Client: The target is a bacterial methylated-DNA--[protein]-cysteine S-methyltransferase, and the binder is a nanobody.

Target: MLGCITFIKNVKKNSFAERVRDAVRQIPRGETRSYREVARAIGHPGAARAVGTVMKNNHDLSVPCHRVIRANGEIGGFNRGGSEAKKKLLKLESAI

Starting nanobody: EVQLVESGGGLVQAGGSLRLSCVASGIITDDDLMAWYRQPPGNERDWVATIFQGDTEYADSVKGRFTVSRDNAKNTLYLQMNSLEPEDTATYYCWDNLYDIWGQGTLVTVSS

The two are predicted to dock like this:
Amino acid sequence: MLGCITFIKNVKKNSFAERVRDAVRQIPRGETRSYREVARAIGHPGAARAVGTVMKNNHDLSVPCHRVIRANGEIGGFNRGGSEAKKKLLKLESAI
Amino acid sequence: EVQLVESGGGLVQAGGSLRLSCVASGIITDDDLMAWYRQPPGNERDWVATIFQGDTEYADSVKGRFTVSRDNAKNTLYLQMNSLEPEDTATYYCWDNLYDIWGQGTLVTVSS
């Protein structure tokens, strides 16, 4: 019985939230992505709402959540001062 | 080893309803993004529905007819399928993102 190797079977992968945060970190200053584009980039195109929930609950400042907007161009919510603060950040970055 | 086991498939007439279950052998939580997919005979596996925390999302072809839900206390994901159409005929699979595992599938056949 090889107990020390076999006990690591089913090691957890990165969570969905971690995969979303990593993908959003890759969005350059001056650019935006839709929630659906982020979901697609991590291989789950049916998870756009879930991406939004991850962004709403994110408190890691290294993640540029303001760069994720709705597919129709609407700014959407932002947990660091609402849509007005998000719009201001995007204008400062020349993304809008 | 975490495993997913689907059940509840079968033969149903168009307009009928079925409820599918997917039981996980391990603990599932709201941090697990889970989804239902289906594979029609001779075709690729298509996305059907996603659940993450309190959010659900559906493919356009099933919106309004199918409902995904989960009971974390029972480690179970559900798919309620109403107003079934022959086009819904497929093997239905559940998928867990955290473990990147699939169930064995359960066959749903909708007769006209």

How does it sit?

Consultant: All structures and binding effects here are computed, with no experimental test. Numbering is sequential along each chain, not an antibody scheme. In CDR2, Phe52 rests against the target's helical Phe16, Ala50, Thr53 and Val54, while Glu57 hydrogen-bonds to the backbone of target Ala48 and Arg49. CDR3 meets the target's Lys12 to Phe16 stretch and His44.

Client: What does p.Phe52Tyr + p.Asn97Gln do?

Consultant: Predicted binding is stronger, so this becomes the parent sequence. Tyr52 keeps the same neighbors. In CDR3, the longer Gln97 retains a hydrogen bond to target Phe16's backbone, adds one to Asn14's, and touches Phe16 and His44. Extra reach may help, though either mutation could be responsible.

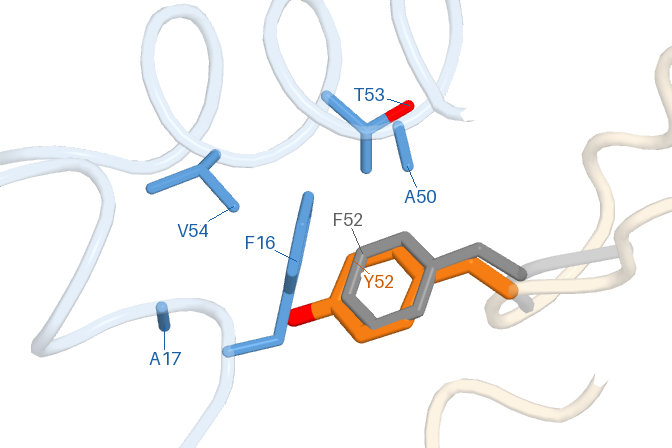
p.Phe52Tyr beside target Phe16, Ala50, Thr53 and Val54, with the old side chain gray, the new orange and the target blue. These views use one predicted model apiece and draw its polar contacts as dashes; the text follows the consensus of the predictions, so the two can differ.

Client: And p.Asp55Asn + p.Glu57Gln, in CDR2?

Consultant: Predicted binding is far weaker, and the complex cannot be modeled reliably. Asp55 hydrogen-bonds to target Thr53, and the parent's Glu57 forms a salt bridge with target Arg36. Amides remove both charges, and losing that bridge is a plausible cause.

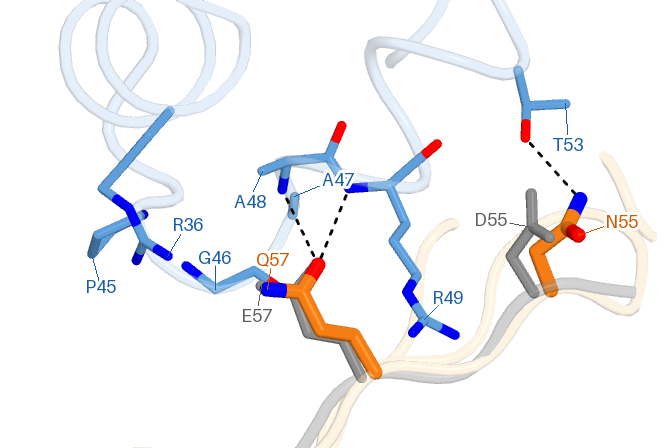
p.Asp55Asn + p.Glu57Gln near target Arg36, Arg49 and Thr53.

Client: What about p.Asp100Trp, in CDR3?

Consultant: It gives much weaker predicted binding, with no dependable placement. Asp100 lies against target Lys13; a bulky indole may not fit there.

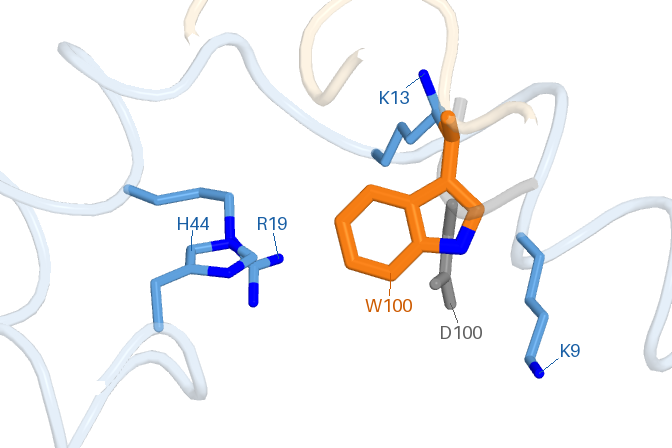
p.Asp100Trp near target Lys13.

Client: How does p.Asp55Ser + p.Gln97Trp fare?

Consultant: Predicted binding is stronger, and both mutations carry forward. Little Ser55 preserves the hydrogen bond to target Thr53 and touches Arg49. Trp97 spreads its broad ring over target Lys13, Ser15, Phe16 and Arg19, although binder Leu98 leaves Ser15. The credit cannot be divided.

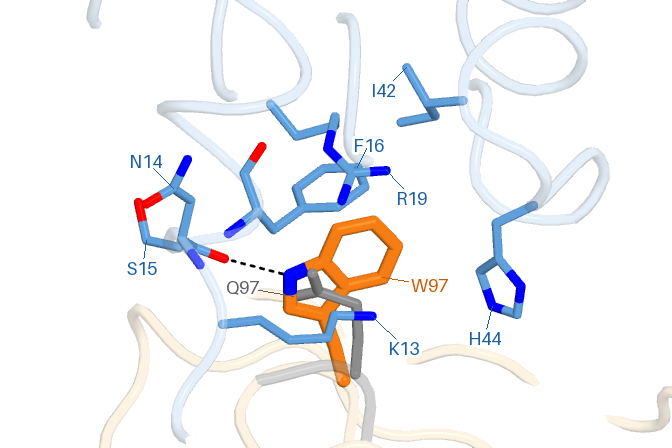
p.Gln97Trp with target Lys13, Ser15, Phe16 and Arg19.

Client: What happens with p.Leu33Val + p.Tyr52Phe?

Consultant: This variant is predicted to bind more weakly. In CDR1, Leu33 spans target Phe16 and His44, whereas the shorter valine reaches only Phe16. Phe52 keeps tyrosine's contacts. Amid other shifts, binder Gln53 loses its hydrogen bond to target Asn57.

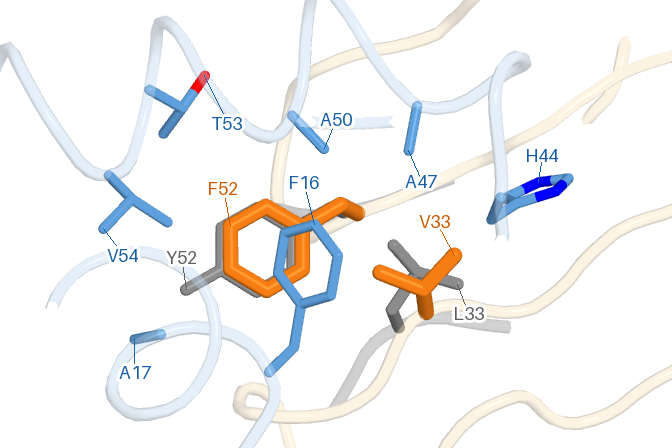
p.Leu33Val + p.Tyr52Phe around target Phe16, His44 and Val54.

Client: And p.Ala35Met, in CDR1?

Consultant: Predicted binding becomes far weaker, and the arrangement is uncertain. Ala35 only grazes target His44, but methionine probably needs more room than is available.

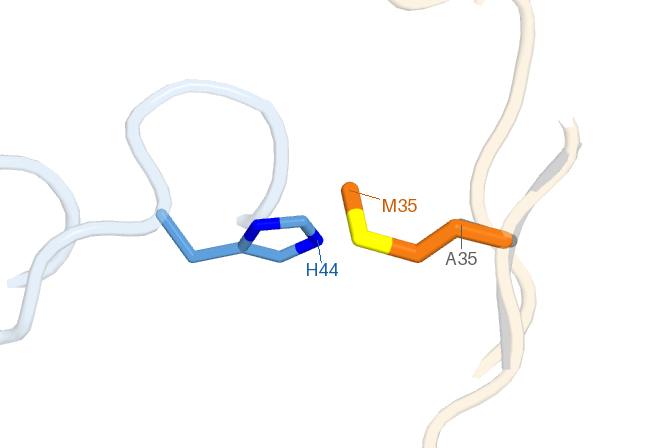
p.Ala35Met laid onto the parent's pose, near target His44.

Client: What of p.Leu33Phe + p.Asp100Asn?

Consultant: Predicted binding is about the same, so the parent sequence stays. Phe33 adds target Ala47 and Ala50 to leucine's partners, while Asn100 gives up a marginal contact with Lys13. Covering more surface brings no evident net gain.

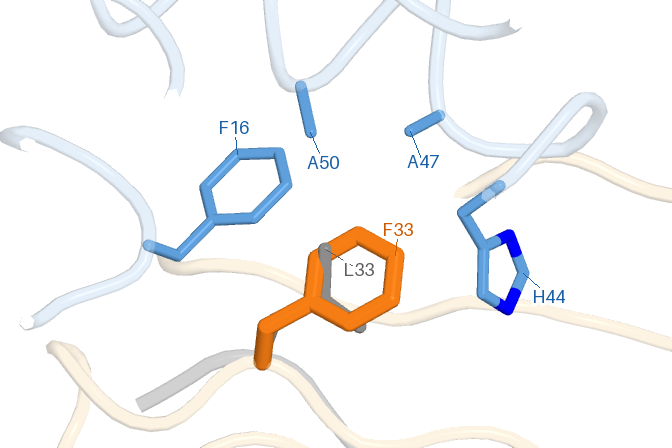
p.Leu33Phe among target Phe16, His44, Ala47 and Ala50.

Client: How about p.Trp97His + p.Tyr99Asp?

Consultant: Much weaker binding is predicted, without a trustworthy pose. Both CDR3 rings are replaced by smaller groups, which may sacrifice Trp97's coverage around target Phe16 and Tyr99's contact with Lys12.

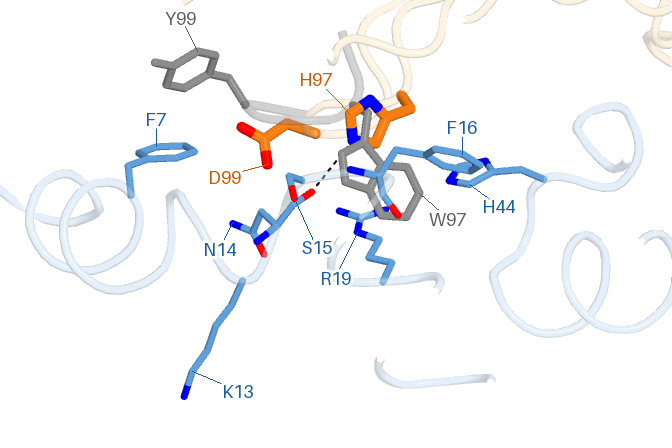
p.Trp97His + p.Tyr99Asp near target Lys13, Phe16 and Arg19.

Client: And p.Ser55Asp + p.Glu57Asp?

Consultant: Predicted binding is far weaker. Asp55 still bonds to target Thr53, but leaves Arg49. Asp57 touches Arg49, yet loses the Arg36 salt bridge and the backbone bonds to Ala48 and Arg49. Since earlier parents tolerate Asp55, the likelier problem is that Asp57 is too short.

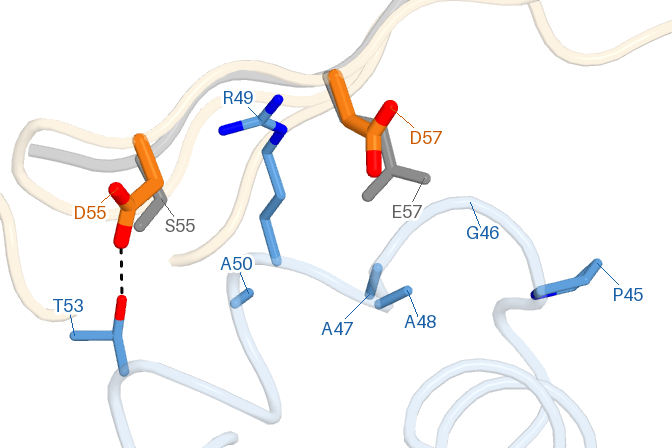
p.Ser55Asp + p.Glu57Asp beside target Ala48, Arg49 and Thr53.

Client: What does p.Leu98Asn do in CDR3?

Consultant: It makes predicted binding stronger and joins the parent sequence. Leu98 touches target Lys12 and pairs with Lys13's backbone. Asn98 instead lies against Lys13 and bonds to Asn14's backbone through both its main chain and its side chain, while binder Trp97 gives up its bonds to those residues. An amide seems well suited to this loop's exposed backbone.

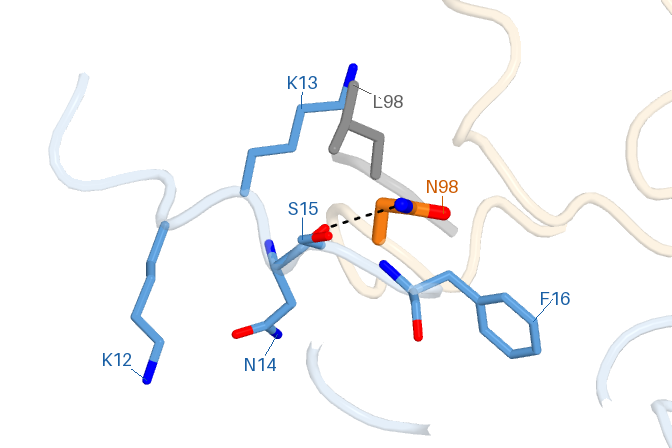
p.Leu98Asn along target Lys12, Lys13 and Asn14.

Client: What about p.Tyr99Glu?

Consultant: Predicted binding is weaker. Glu99 retains tyrosine's contact with target Lys13 and adds a salt bridge. However, binder Trp97 loses target Asn14 and Ser15, and Asn98 loses its main-chain pairing with Asn14. The ring may help hold CDR3 in position.

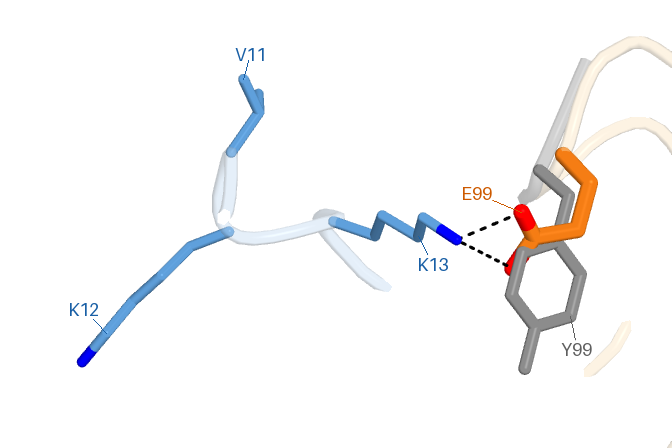
p.Tyr99Glu beside target Lys12 and Lys13.

Client: And p.Ile27Glu + p.Trp97Gln?

Consultant: Little changes in predicted binding, and neither mutation is kept. In CDR1, Ile27 merely brushes target Lys13, and Glu27 finds no consistent partner. Gln97 trades tryptophan's broad coverage and backbone bond to target Ile42 for a bond to Phe16's backbone and contact with Phe16 and His44.

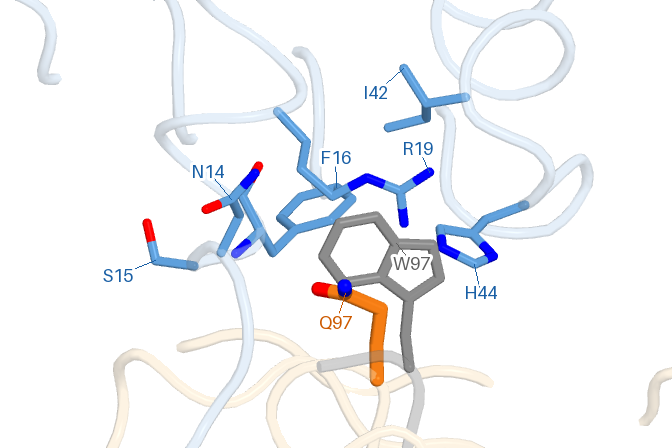
p.Trp97Gln near target Phe16, Ile42 and His44.

Client: What about p.Trp97Gln alone?

Consultant: Again, predicted binding is essentially unchanged, and the parent stays. Gln97 makes the same trade, while binder Leu33 and Tyr37 lose target His44. Tryptophan is thus dispensable here, which hints that Ser55 contributed to their earlier joint gain.

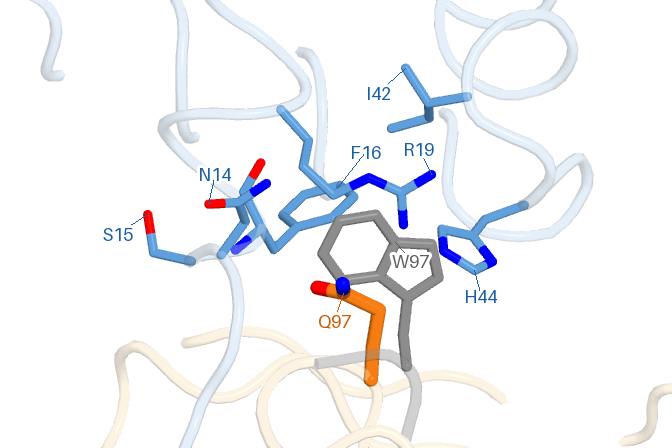
p.Trp97Gln with target Asn14, Phe16, Arg19 and His44.

Client: How does p.Tyr52Leu + p.Asn98Lys fare?

Consultant: Predicted binding is much weaker, with no reliable pose. Leucine removes the ring from the target's Phe16 and Val54 patch, while lysine replaces the amide bonded to Asn14 with a positive charge near target Lys13. Either could be costly.

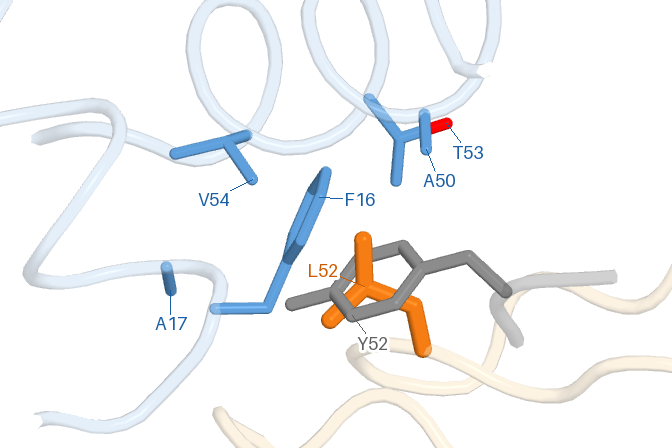
p.Tyr52Leu facing target Phe16, Ala50, Thr53 and Val54.

Client: And p.Glu57Ser + p.Asn98Gly?

Consultant: Far weaker binding is predicted. Ser57 only skims target Gly46 and Arg49, without the salt bridge or backbone bonds. Gly98 loses the bonds to target Asn14. Both polar anchors disappear together.

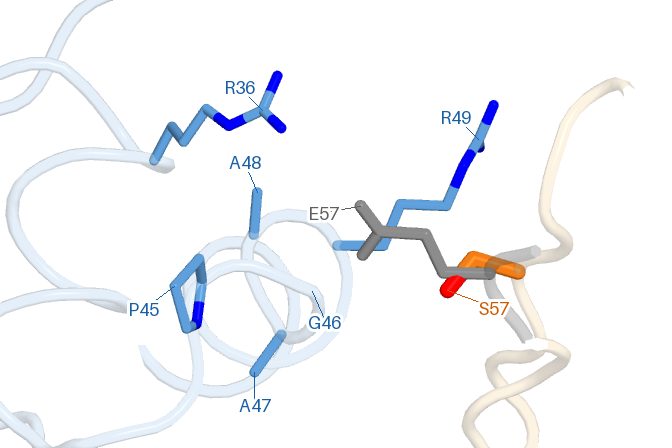
p.Glu57Ser near target Arg36, Gly46 and Arg49.

Client: What of p.Tyr52Phe + p.Tyr99Arg?

Consultant: This variant has weaker predicted binding. Phe52 keeps the same partners, so contacts reveal no role for the hydroxyl. Arg99 moves from target Lys13 to Lys12, putting like charges together. As with Glu99, binder Trp97 and Asn98 lose contacts with Asn14, suggesting that the missing ring matters as well.

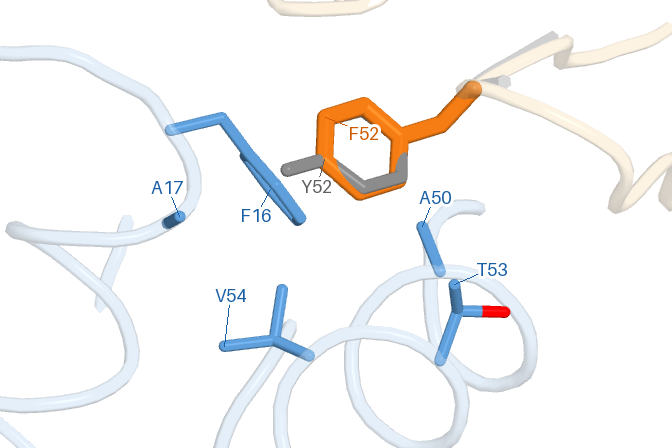
p.Tyr52Phe against target Phe16, Ala50, Thr53 and Val54.

Client: And p.Glu57Gly + p.Trp97His?

Consultant: Predicted binding is far weaker. Gly57 retains only a faint contact with target Gly46. His97 still meets target Phe16 and Arg19 and bonds to His44, but binder Tyr37 and Trp47 lose His44. Losing the glutamate is a likely cause, though histidine may contribute.

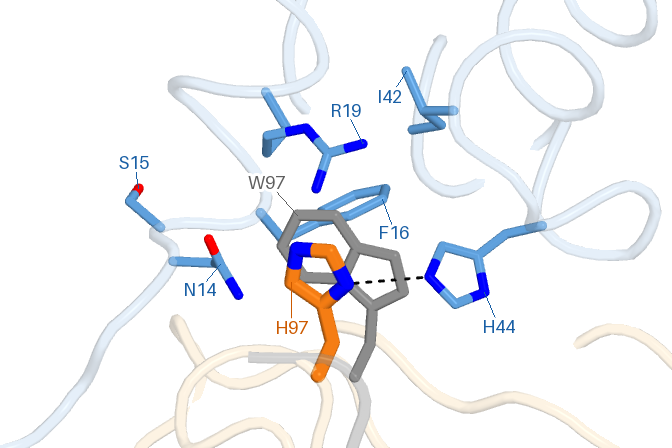
p.Trp97His with target Phe16, Arg19 and His44.

Client: Which design is best overall?

Consultant: The one carrying p.Phe52Tyr + p.Asp55Ser + p.Asn97Trp + p.Leu98Asn. Its predicted binding is far stronger than the starting design's, with moderate confidence in the modeled interface.

Its sequence is: EVQLVESGGGLVQAGGSLRLSCVASGIITDDDLMAWYRQPPGNERDWVATIYQGSTEYADSVKGRFTVSRDNAKNTLYLQMNSLEPEDTATYYCWDWNYDIWGQGTLVTVSS

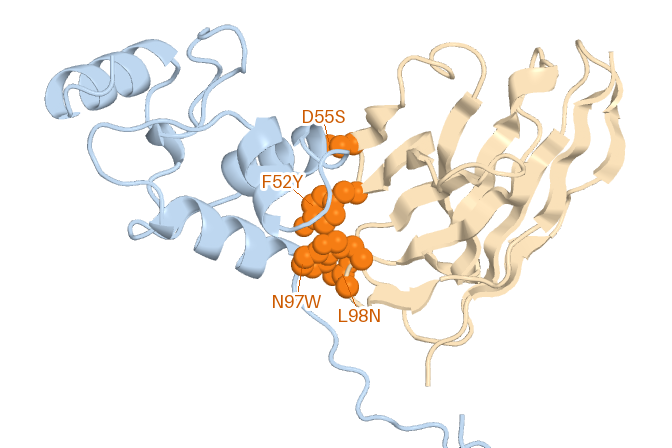
The final complex, with the target pale blue, the binder pale orange and side chains differing from the start as orange spheres.

Client: What does this target want from a binder?

Consultant: In CDR2, the predictions favor an aromatic ring at 52, preferably tyrosine, over the target's Phe16 and helical patch, and a small hydrogen-bonding residue at 55 beside Thr53. Glu57 appears to supply the charge and length to reach both target Arg36 and the Ala48 and Arg49 backbone. Every variant replacing it has far weaker predicted binding, although each carries another mutation too.

In CDR3, they favor tryptophan or glutamine at 97 against target Phe16, asparagine at 98 for the Asn14 backbone, and tyrosine at 99 beside Lys13. Leucine or phenylalanine at binder 33 spans target Phe16 and His44.

They argue against bulk at 35 and 100, shortening or neutralizing Glu57, and exchanging Tyr99 for a charged residue, even one that gains a salt bridge.